# Side-chain substitutions in a nanobody against a HicB-like antitoxin

The site considered here, on a HicB-like antitoxin domain-containing protein, poses a mixed chemical problem. Nonpolar helical side chains lie among glutamates, beside a strand and an acidic loop. A binder must cover the nonpolar surface while compensating any polar groups it removes from water.

Target sequence: MKDHYTVEVFWSDEDKGFIAFVHELEGCSAWGETREAALREVETAIGLWLEAAKEMGRQIPLPNPPALSFH

Starting nanobody: QVQLVESGGGLVQAGDSLRLSCAASGRFSSRGSWGWFRQALGKEREFVAVILGSGKDQYYTDSVKGRFTISRDNAKNTVYLQMNSLKPEDTAVYYCARDKHGFNIDLSLELLYDYWGQGTQVTVSS

This is the structural model for those sequences.
């Protein structure tokens, strides 16, 4: 299982909690009351996303970390 | 603990309409999607409809397009399925399902749904 994907965590006023969003995996996210809870939930979401992609025959995206700045 | 409870099923005649409801207990973010599935006697459960977290995107299996409409009310934690022009082929147990993660991939796959109702029977006589 590949687990080096990039995760962004941010507050959502609409959901009254934190959203953990996975950049390389379209539509892969999770919610939690704290940043830590959202990160914990997103690990489950990554697993389900990868299983769904396998069932659909989709190619699994490789990790694509942010580019380094040269300035 | 989250529970989903379907209601609104029953016995109707071909051409009739029914509206199914599914209410969830517990707390969900608005990002989660709702799905409806159905299982006819002796068949595997099949996808019927999905409405994504924002309520902007809805998808339907081909056999119900134009006849069924899925909608959601986030304030009530409820999803609806309006079923018009019912046919005997629509006879099945209808299940609602809820995704808590906010997936935006093919949500016709049952494995993507975290919570399921117990089902409500819809019977359409000819």
């Amino acid at each position: 299982m590949k687990d080096h994907y990039t995760v962004e965590v941010f507050w959502s006023d609409e959901d009254k909690g934190f959203i953990a969003f996975v950049h390389e995996l379209e539509g892969c996210s999770a919610w939690g009351e704290t940043r830590e809870a959202a990160l914990r939930e997103v690990e489950t979401a990554i697993g389900l996303w990868l299983e769904a992609a396998k069932e659909m025959g989709r190619q699994i995206p490789l990790p694509n970390p942010p580019a380094l700045s040269f300035h | 603990q989250v529970q989903l409870v379907e209601s609104g099923g029953g016995l109707v005649q071909a051409g009739d309409s029914l509206r199914l409801s599914c209410a969830a207990s517990g707390r969900f973010s608005s990002r989660g999607s709702w799905g409806w599935f159905r299982q006819a006697l002796g068949k595997e459960r099949e996808f019927v409809a999905v409405i994504l977290g924002s309520g902007k995107d809805q998808y339907y299996t081909d056999s119900v397009k134009g006849r069924f409409t899925i909608s959601r009310d986030n304030a009530k934690n409820t999803v609806y399925l309006q079923m018009n022009s019912l046919k005997p082929e629509d006879t099945a147990v209808y299940y609602c399902a809820r995704d808590k993660h906010g997936f935006n991939i093919d949500l016709s796959l049952e494995l993507l749904y975290d919570y399921w109702g117990q089902g409500t029977q819809v019977t359409v006589s000819s």

All complexes are modelled, and the binding outcomes are predicted from them rather than measured. Residues are numbered sequentially along each chain, not by an antibody scheme. Each variant is compared with the parent sequence, meaning the best design up to that point.

## F103→H

In CDR3, binder F103 rests against target A45, L48 and W49 and shares a backbone hydrogen bond with G27. Histidine here is predicted to weaken binding. The variant cannot be placed reliably, though a polar ring plausibly suits this nonpolar patch less well.

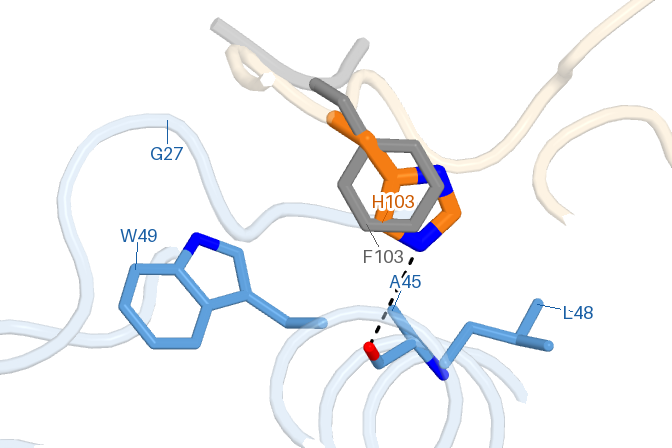
F103→H, with the old side chain in gray, the new one in orange and target G27, A45, L48 and W49 in blue. Each close-up shows one of several predicted models, with close polar atoms joined by dashes; the text counts only contacts that most of the models share.

## R27→W/D106→Y/L112→W

Binder R27, in CDR1, grazes target K16 and E33; in CDR3, D106 meets target M56, and L112 meets L48 and A52. With aromatics at all three positions, the modelled interaction gets weaker. No dependable pose emerges, so crowding is only a conjecture.

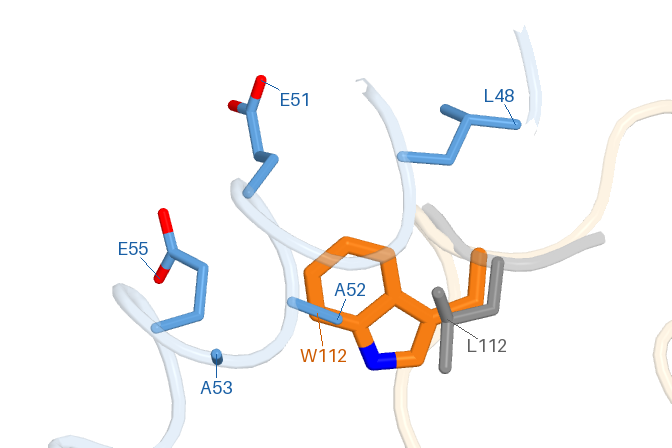
L112→W, overlaid on the parent's pose, beside target L48, E51, A52, A53 and E55.

## K100→R

Binder K100, in CDR3, forms a salt bridge with target E41. Arginine is predicted to be harmless but no improvement, and lysine stays. The bridge persists and binder H101 adds contact with target T44, suggesting that either positive side chain serves.

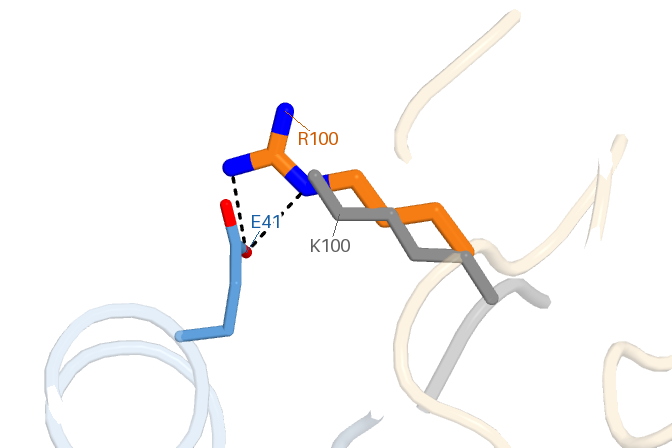
K100→R beside target E41.

## N104→D/L111→F

Within CDR3, N104 bonds through its backbone to target G27, while L111 lies on the target's helical E51 and A52. The pair of substitutions is predicted to strengthen binding and enters the parent sequence. D104 keeps the bond and packs against G27, while F111 and binder L109 both reach target E55. Broader coverage of the helix may help, but neither substitution is tested alone.

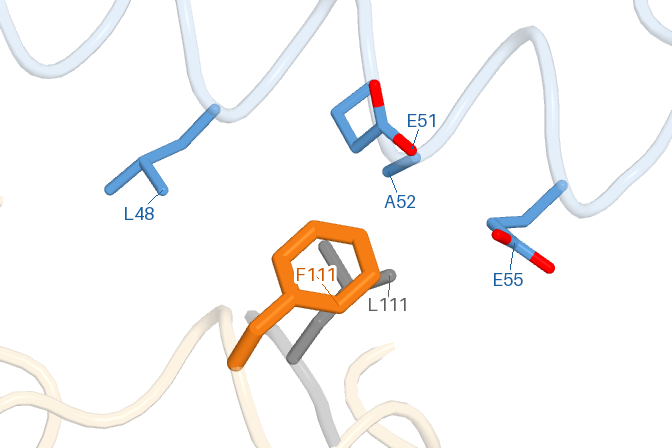
L111→F beside target L48, E51, A52 and E55.

## F103→V

Binder F103 now touches target C28, A45, L48 and W49. Valine is predicted to be harmful. It keeps all of these but C28, and binder H101 loses a backbone hydrogen bond to target S29. Despite gains along the helix, the smaller residue may loosen this parent's hold on the strand.

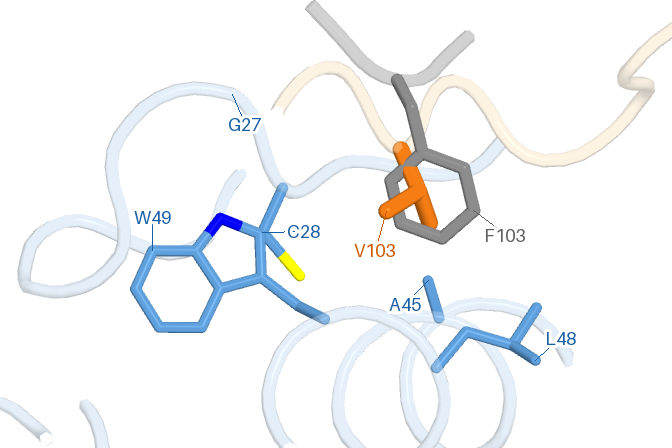
F103→V among target G27, C28, A45, L48 and W49.

## S29→Y

The binder's S29, in CDR1, hydrogen-bonds to target D15 and touches W31. With tyrosine the modelled interaction gets stronger, and the substitution is kept. Y29 spreads across target D15, I19, S29, A30 and W31 and hydrogen-bonds to the target's S29. Its ring probably covers strand surface beyond a serine's reach while still supplying a hydroxyl.

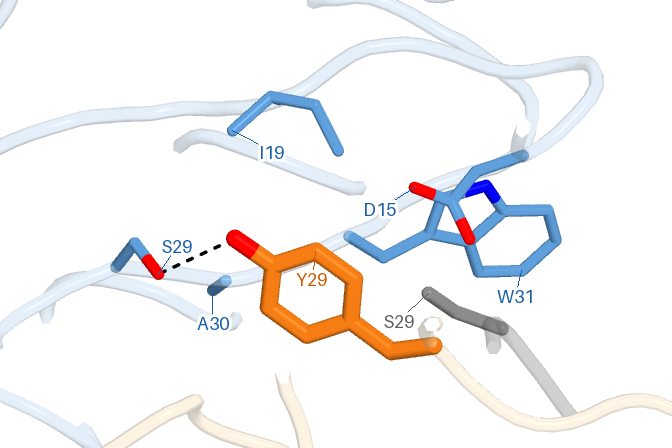
Binder S29→Y against target D15, I19, S29, A30 and W31.

## F103→Y/D104→A/I105→L

Binder F103 sits on target A45, L48 and W49; D104 bonds to target G27 near the like-charged E26; and I105 touches target W49 and A52. Together the substitutions are predicted to weaken binding. Y103 takes over the G27 bond but loses L48, A104 meets E26, and L105 loses A52. The lost packing may outweigh any relief of charge repulsion.

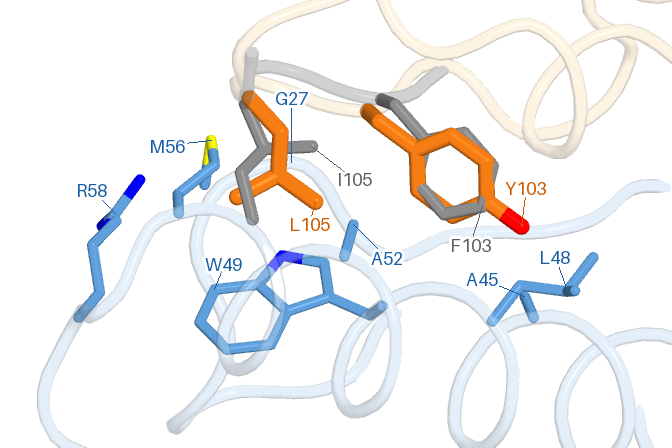
F103→Y/I105→L near target G27, A45, L48, W49 and A52.

## F103→Y/D106→I/L109→F

These CDR3 residues follow the target helix: F103 on A45, L48 and W49, D106 on M56, and L109 on A52 and E55. The modelled interaction becomes far weaker. Added bulk could be responsible, but without a trustworthy pose the contacts offer no explanation.

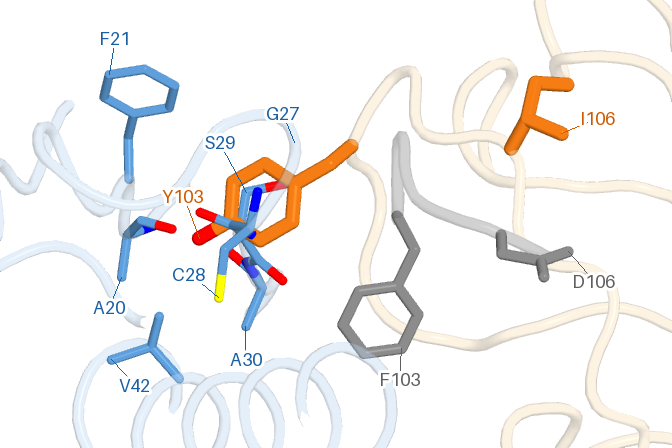
F103→Y/D106→I, overlaid on the parent's pose, with target A20, F21, G27, C28, S29, A30 and V42.

## Y29→S/F103→L

Binder Y29 covers the target strand around S29, and F103 covers target A45, L48 and W49. Shrinking both is predicted to be very harmful. The serine retains only target W31, and the leucine gains C28 but loses W49. Giving up aromatic packing in both loops at once probably accounts for the large effect.

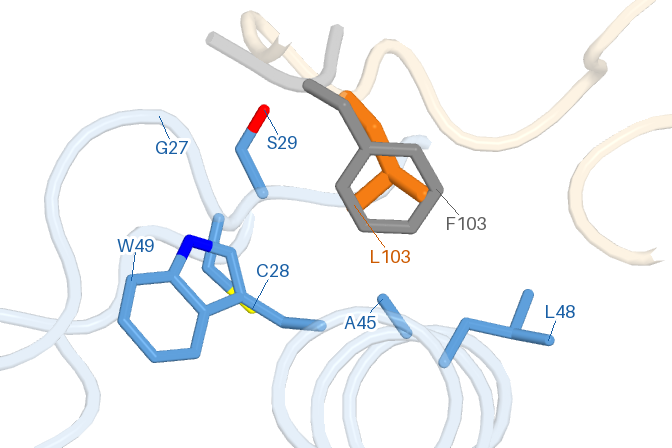
F103→L among target G27, C28, S29, A45, L48 and W49.

## I105→L/D106→G

Binder I105 contacts target W49 and A52, and D106 lies against target M56. This variant is predicted to strengthen binding and becomes the parent sequence. L105 spans W49 and M56, G106 makes little contact, and binder D104 loses its bond to target G27. Methionine may prefer a hydrocarbon neighbour to a carboxylate, or glycine may ease the loop's turn.

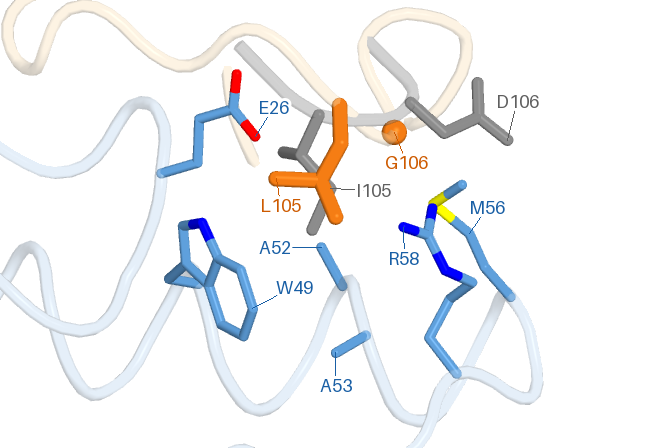
I105→L/D106→G near target W49, A52, A53, M56 and R58.

## G106→R/L109→K

Binder G106 only brushes target M56, while L109 rests on target A52 and E55. Introducing positive charges at both is predicted to weaken binding. K109 forms a salt bridge with E55 but leaves A52, and R106 adds little. An exposed ion pair may not repay the lost nonpolar contact.

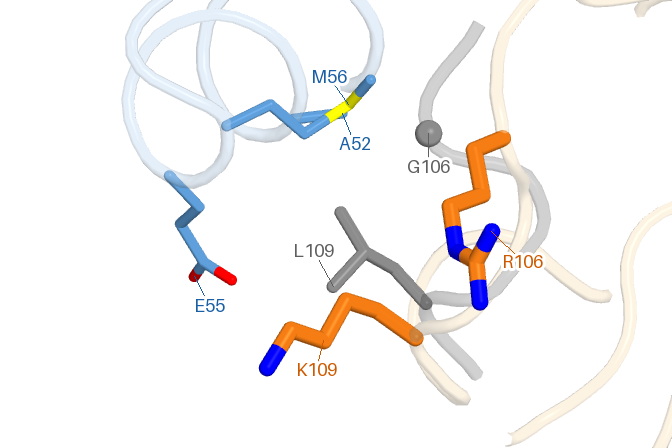
G106→R/L109→K beside target A52, E55 and M56.

## Y29→R/F103→L

Binder Y29 contacts target D15, I19, S29, A30 and W31, and F103 contacts target A45, L48 and W49. Replacing both makes the modelled interaction much weaker. R29 pairs with D15 and keeps the hydrogen bond to S29 but loses I19, while L103 again loses W49. The new salt bridge apparently cannot make up for the missing rings.

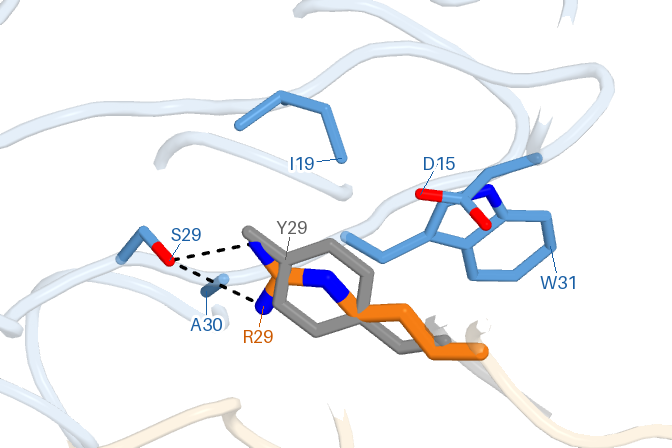
Y29→R against target D15, I19, S29, A30 and W31.

## K100→Q/G106→R/L109→V

Binder K100 pairs with target E41, G106 skims target M56, and L109 covers target A52 and E55. The combination is predicted to be harmful. Q100 finds no stable partner, and R106 and V109 scarcely reach the target. Losing the salt bridge, the helix packing or both is the likely cause.

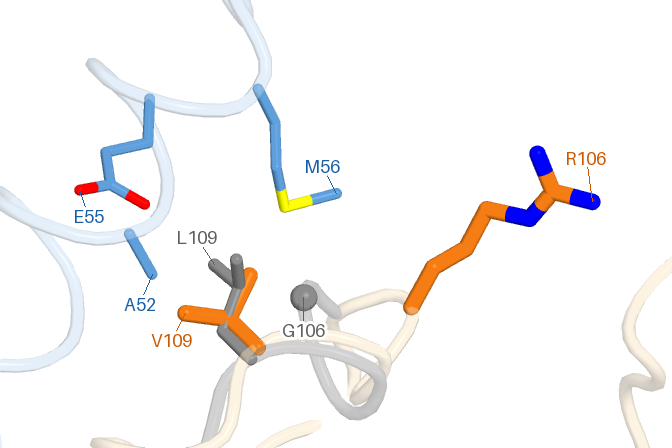
G106→R/L109→V beside target A52, E55 and M56.

## G102→Q/F103→V/L105→I

Binder G102 hardly engages target G27, C28 and S29; F103 occupies the target's A45, L48 and W49 patch; and L105 touches target W49 and M56. The set is predicted to be helpful and is carried forward. Q102 packs against G27 and S29 and hydrogen-bonds to S29, replacing bonds from binder H101. V103 keeps the patch, I105 meets target W49, A53 and R58, and binder D104 regains its G27 bond.

Valine alone is unfavourable in an earlier parent, so context matters. Glutamine may secure the strand and make a smaller neighbour acceptable, although no variant isolates that effect.

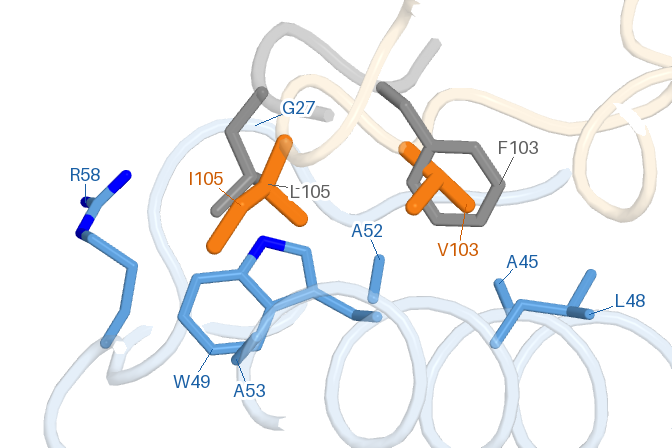
F103→V/L105→I among target G27, A45, L48, W49, A52, A53 and R58.

## G106→M

Binder G106 lies at the fringe of target A52 and M56. Methionine is predicted to weaken binding. M106 and binder I105 gain contact with M56 as binder L109 loses it. The side chain may displace useful packing, or the loop may need glycine's flexibility.

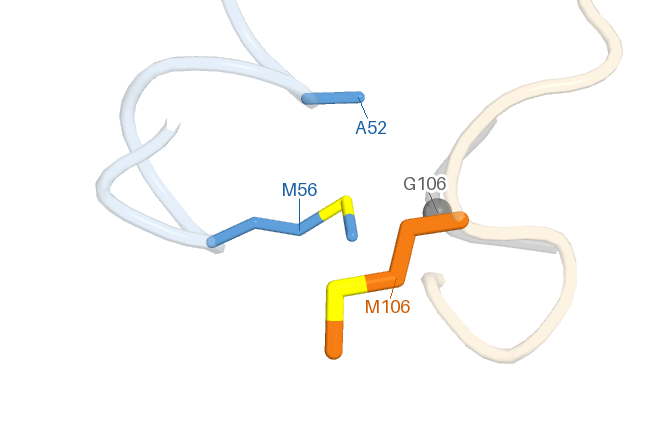
G106→M beside target A52 and M56.

## I105→Y/L109→M

Binder I105 touches target W49, A53 and R58, and L109 touches target A52, E55 and M56. With these replacements the modelled interaction weakens. Y105 adds A52, M56 and a hydrogen bond to R58, and M109 keeps leucine's partners. Binder F111 loses target E55, but otherwise the contacts do not explain the result.

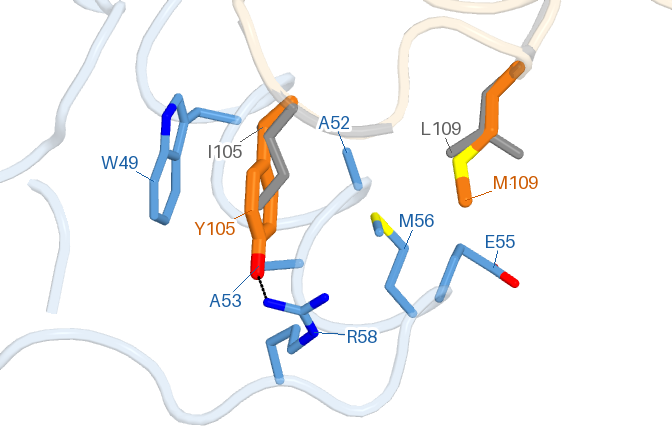
I105→Y/L109→M along target W49, A52, A53, E55, M56 and R58.

## R27→V/Y29→Q

Binder R27 now hydrogen-bonds to the backbone of target D15 and leans on W31, while Y29 covers the target strand. These substitutions are predicted to weaken binding greatly. V27 has no lasting contact, Q29 keeps only W31, and binder S30 loses a backbone bond to D15. Much of CDR1's hold appears to be lost.

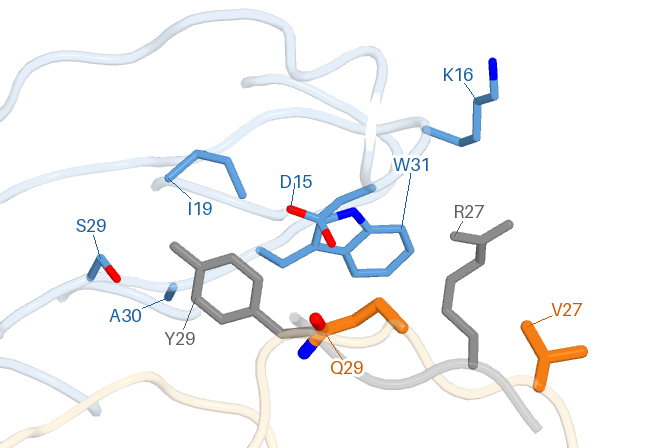
R27→V/Y29→Q near target D15, K16, I19, S29, A30 and W31.

## R27→F/S30→K/K100→H

Binder R27 and S30 both hydrogen-bond to target D15, and K100 pairs with target E41. Changing all three is predicted to be harmful. F27 touches only target W31, K30 forms a salt bridge with target E14, and H100 hydrogen-bonds to E41. Even with binder R31 now pairing with D15, the gains seem not to replace the original polar contacts.

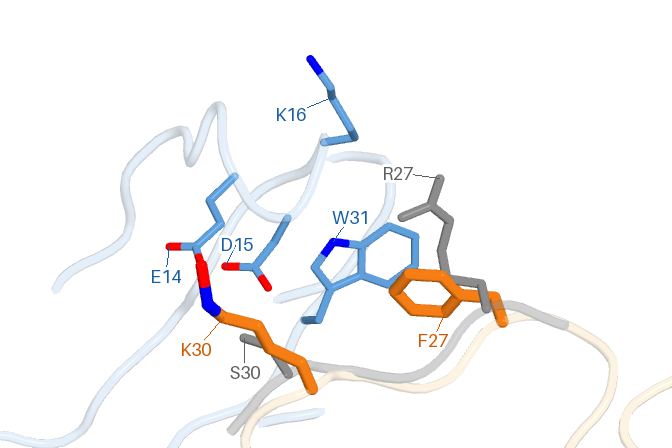
R27→F/S30→K near target E14, D15, K16 and W31.

## Y29→L/L109→Y

Binder Y29 spans target D15, I19, S29, A30 and W31, and L109 rests on target A52, E55 and M56. Here the modelled interaction gets far weaker. L29 retains only W31, while Y109 bonds to the backbone of E55 but leaves A52. Hydrophobicity alone seems insufficient at position 29, though either substitution could contribute.

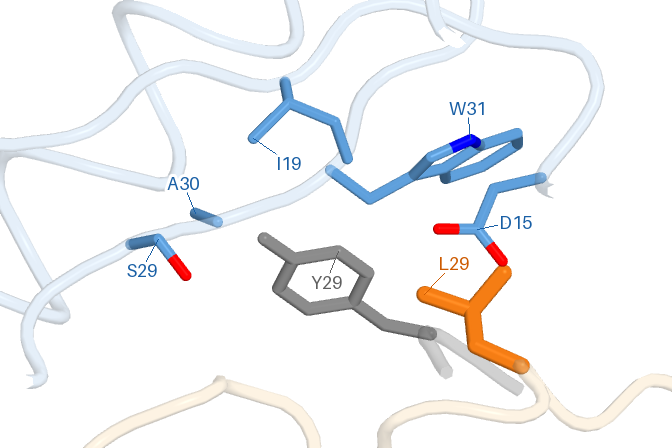
Y29→L against target D15, I19, S29, A30 and W31.

## S29→Y/G102→Q/F103→V/N104→D/D106→G/L111→F

The best design overall carries these substitutions and is predicted to bind far more strongly than the starting nanobody, with a confidently modelled interface.

Final sequence: QVQLVESGGGLVQAGDSLRLSCAASGRFYSRGSWGWFRQALGKEREFVAVILGSGKDQYYTDSVKGRFTISRDNAKNTVYLQMNSLKPEDTAVYYCARDKHQVDIGLSLEFLYDYWGQGTQVTVSS

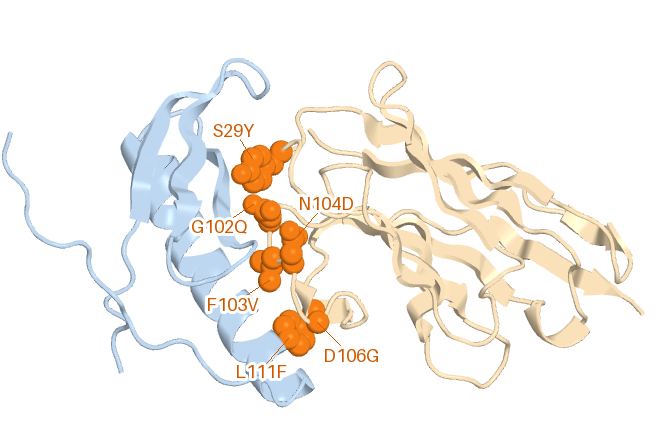
The final complex, with the target in pale blue, the binder in pale orange and side chains that differ from the start as orange spheres.

In CDR1, the predictions favor tyrosine at position 29, which combines broad packing with a hydrogen bond to the target strand. Every variant that removes it fares far worse, although each carries a second substitution. Binder R27 and S30 supply hydrogen bonds to target D15.

In CDR3, they favor a positive residue at 100 opposite target E41, and glutamine at 102 against the strand together with valine at 103. The target helix is best matched by nonpolar side chains, namely binder V103, I105, L109, F111 and L112, with glycine at 106.

The predictions argue against histidine at 103, methionine at 106, and shrinking 103 without accompanying changes. Combinations that load CDR3 with further aromatics, or trade nonpolar packing for new salt bridges, are also disfavored.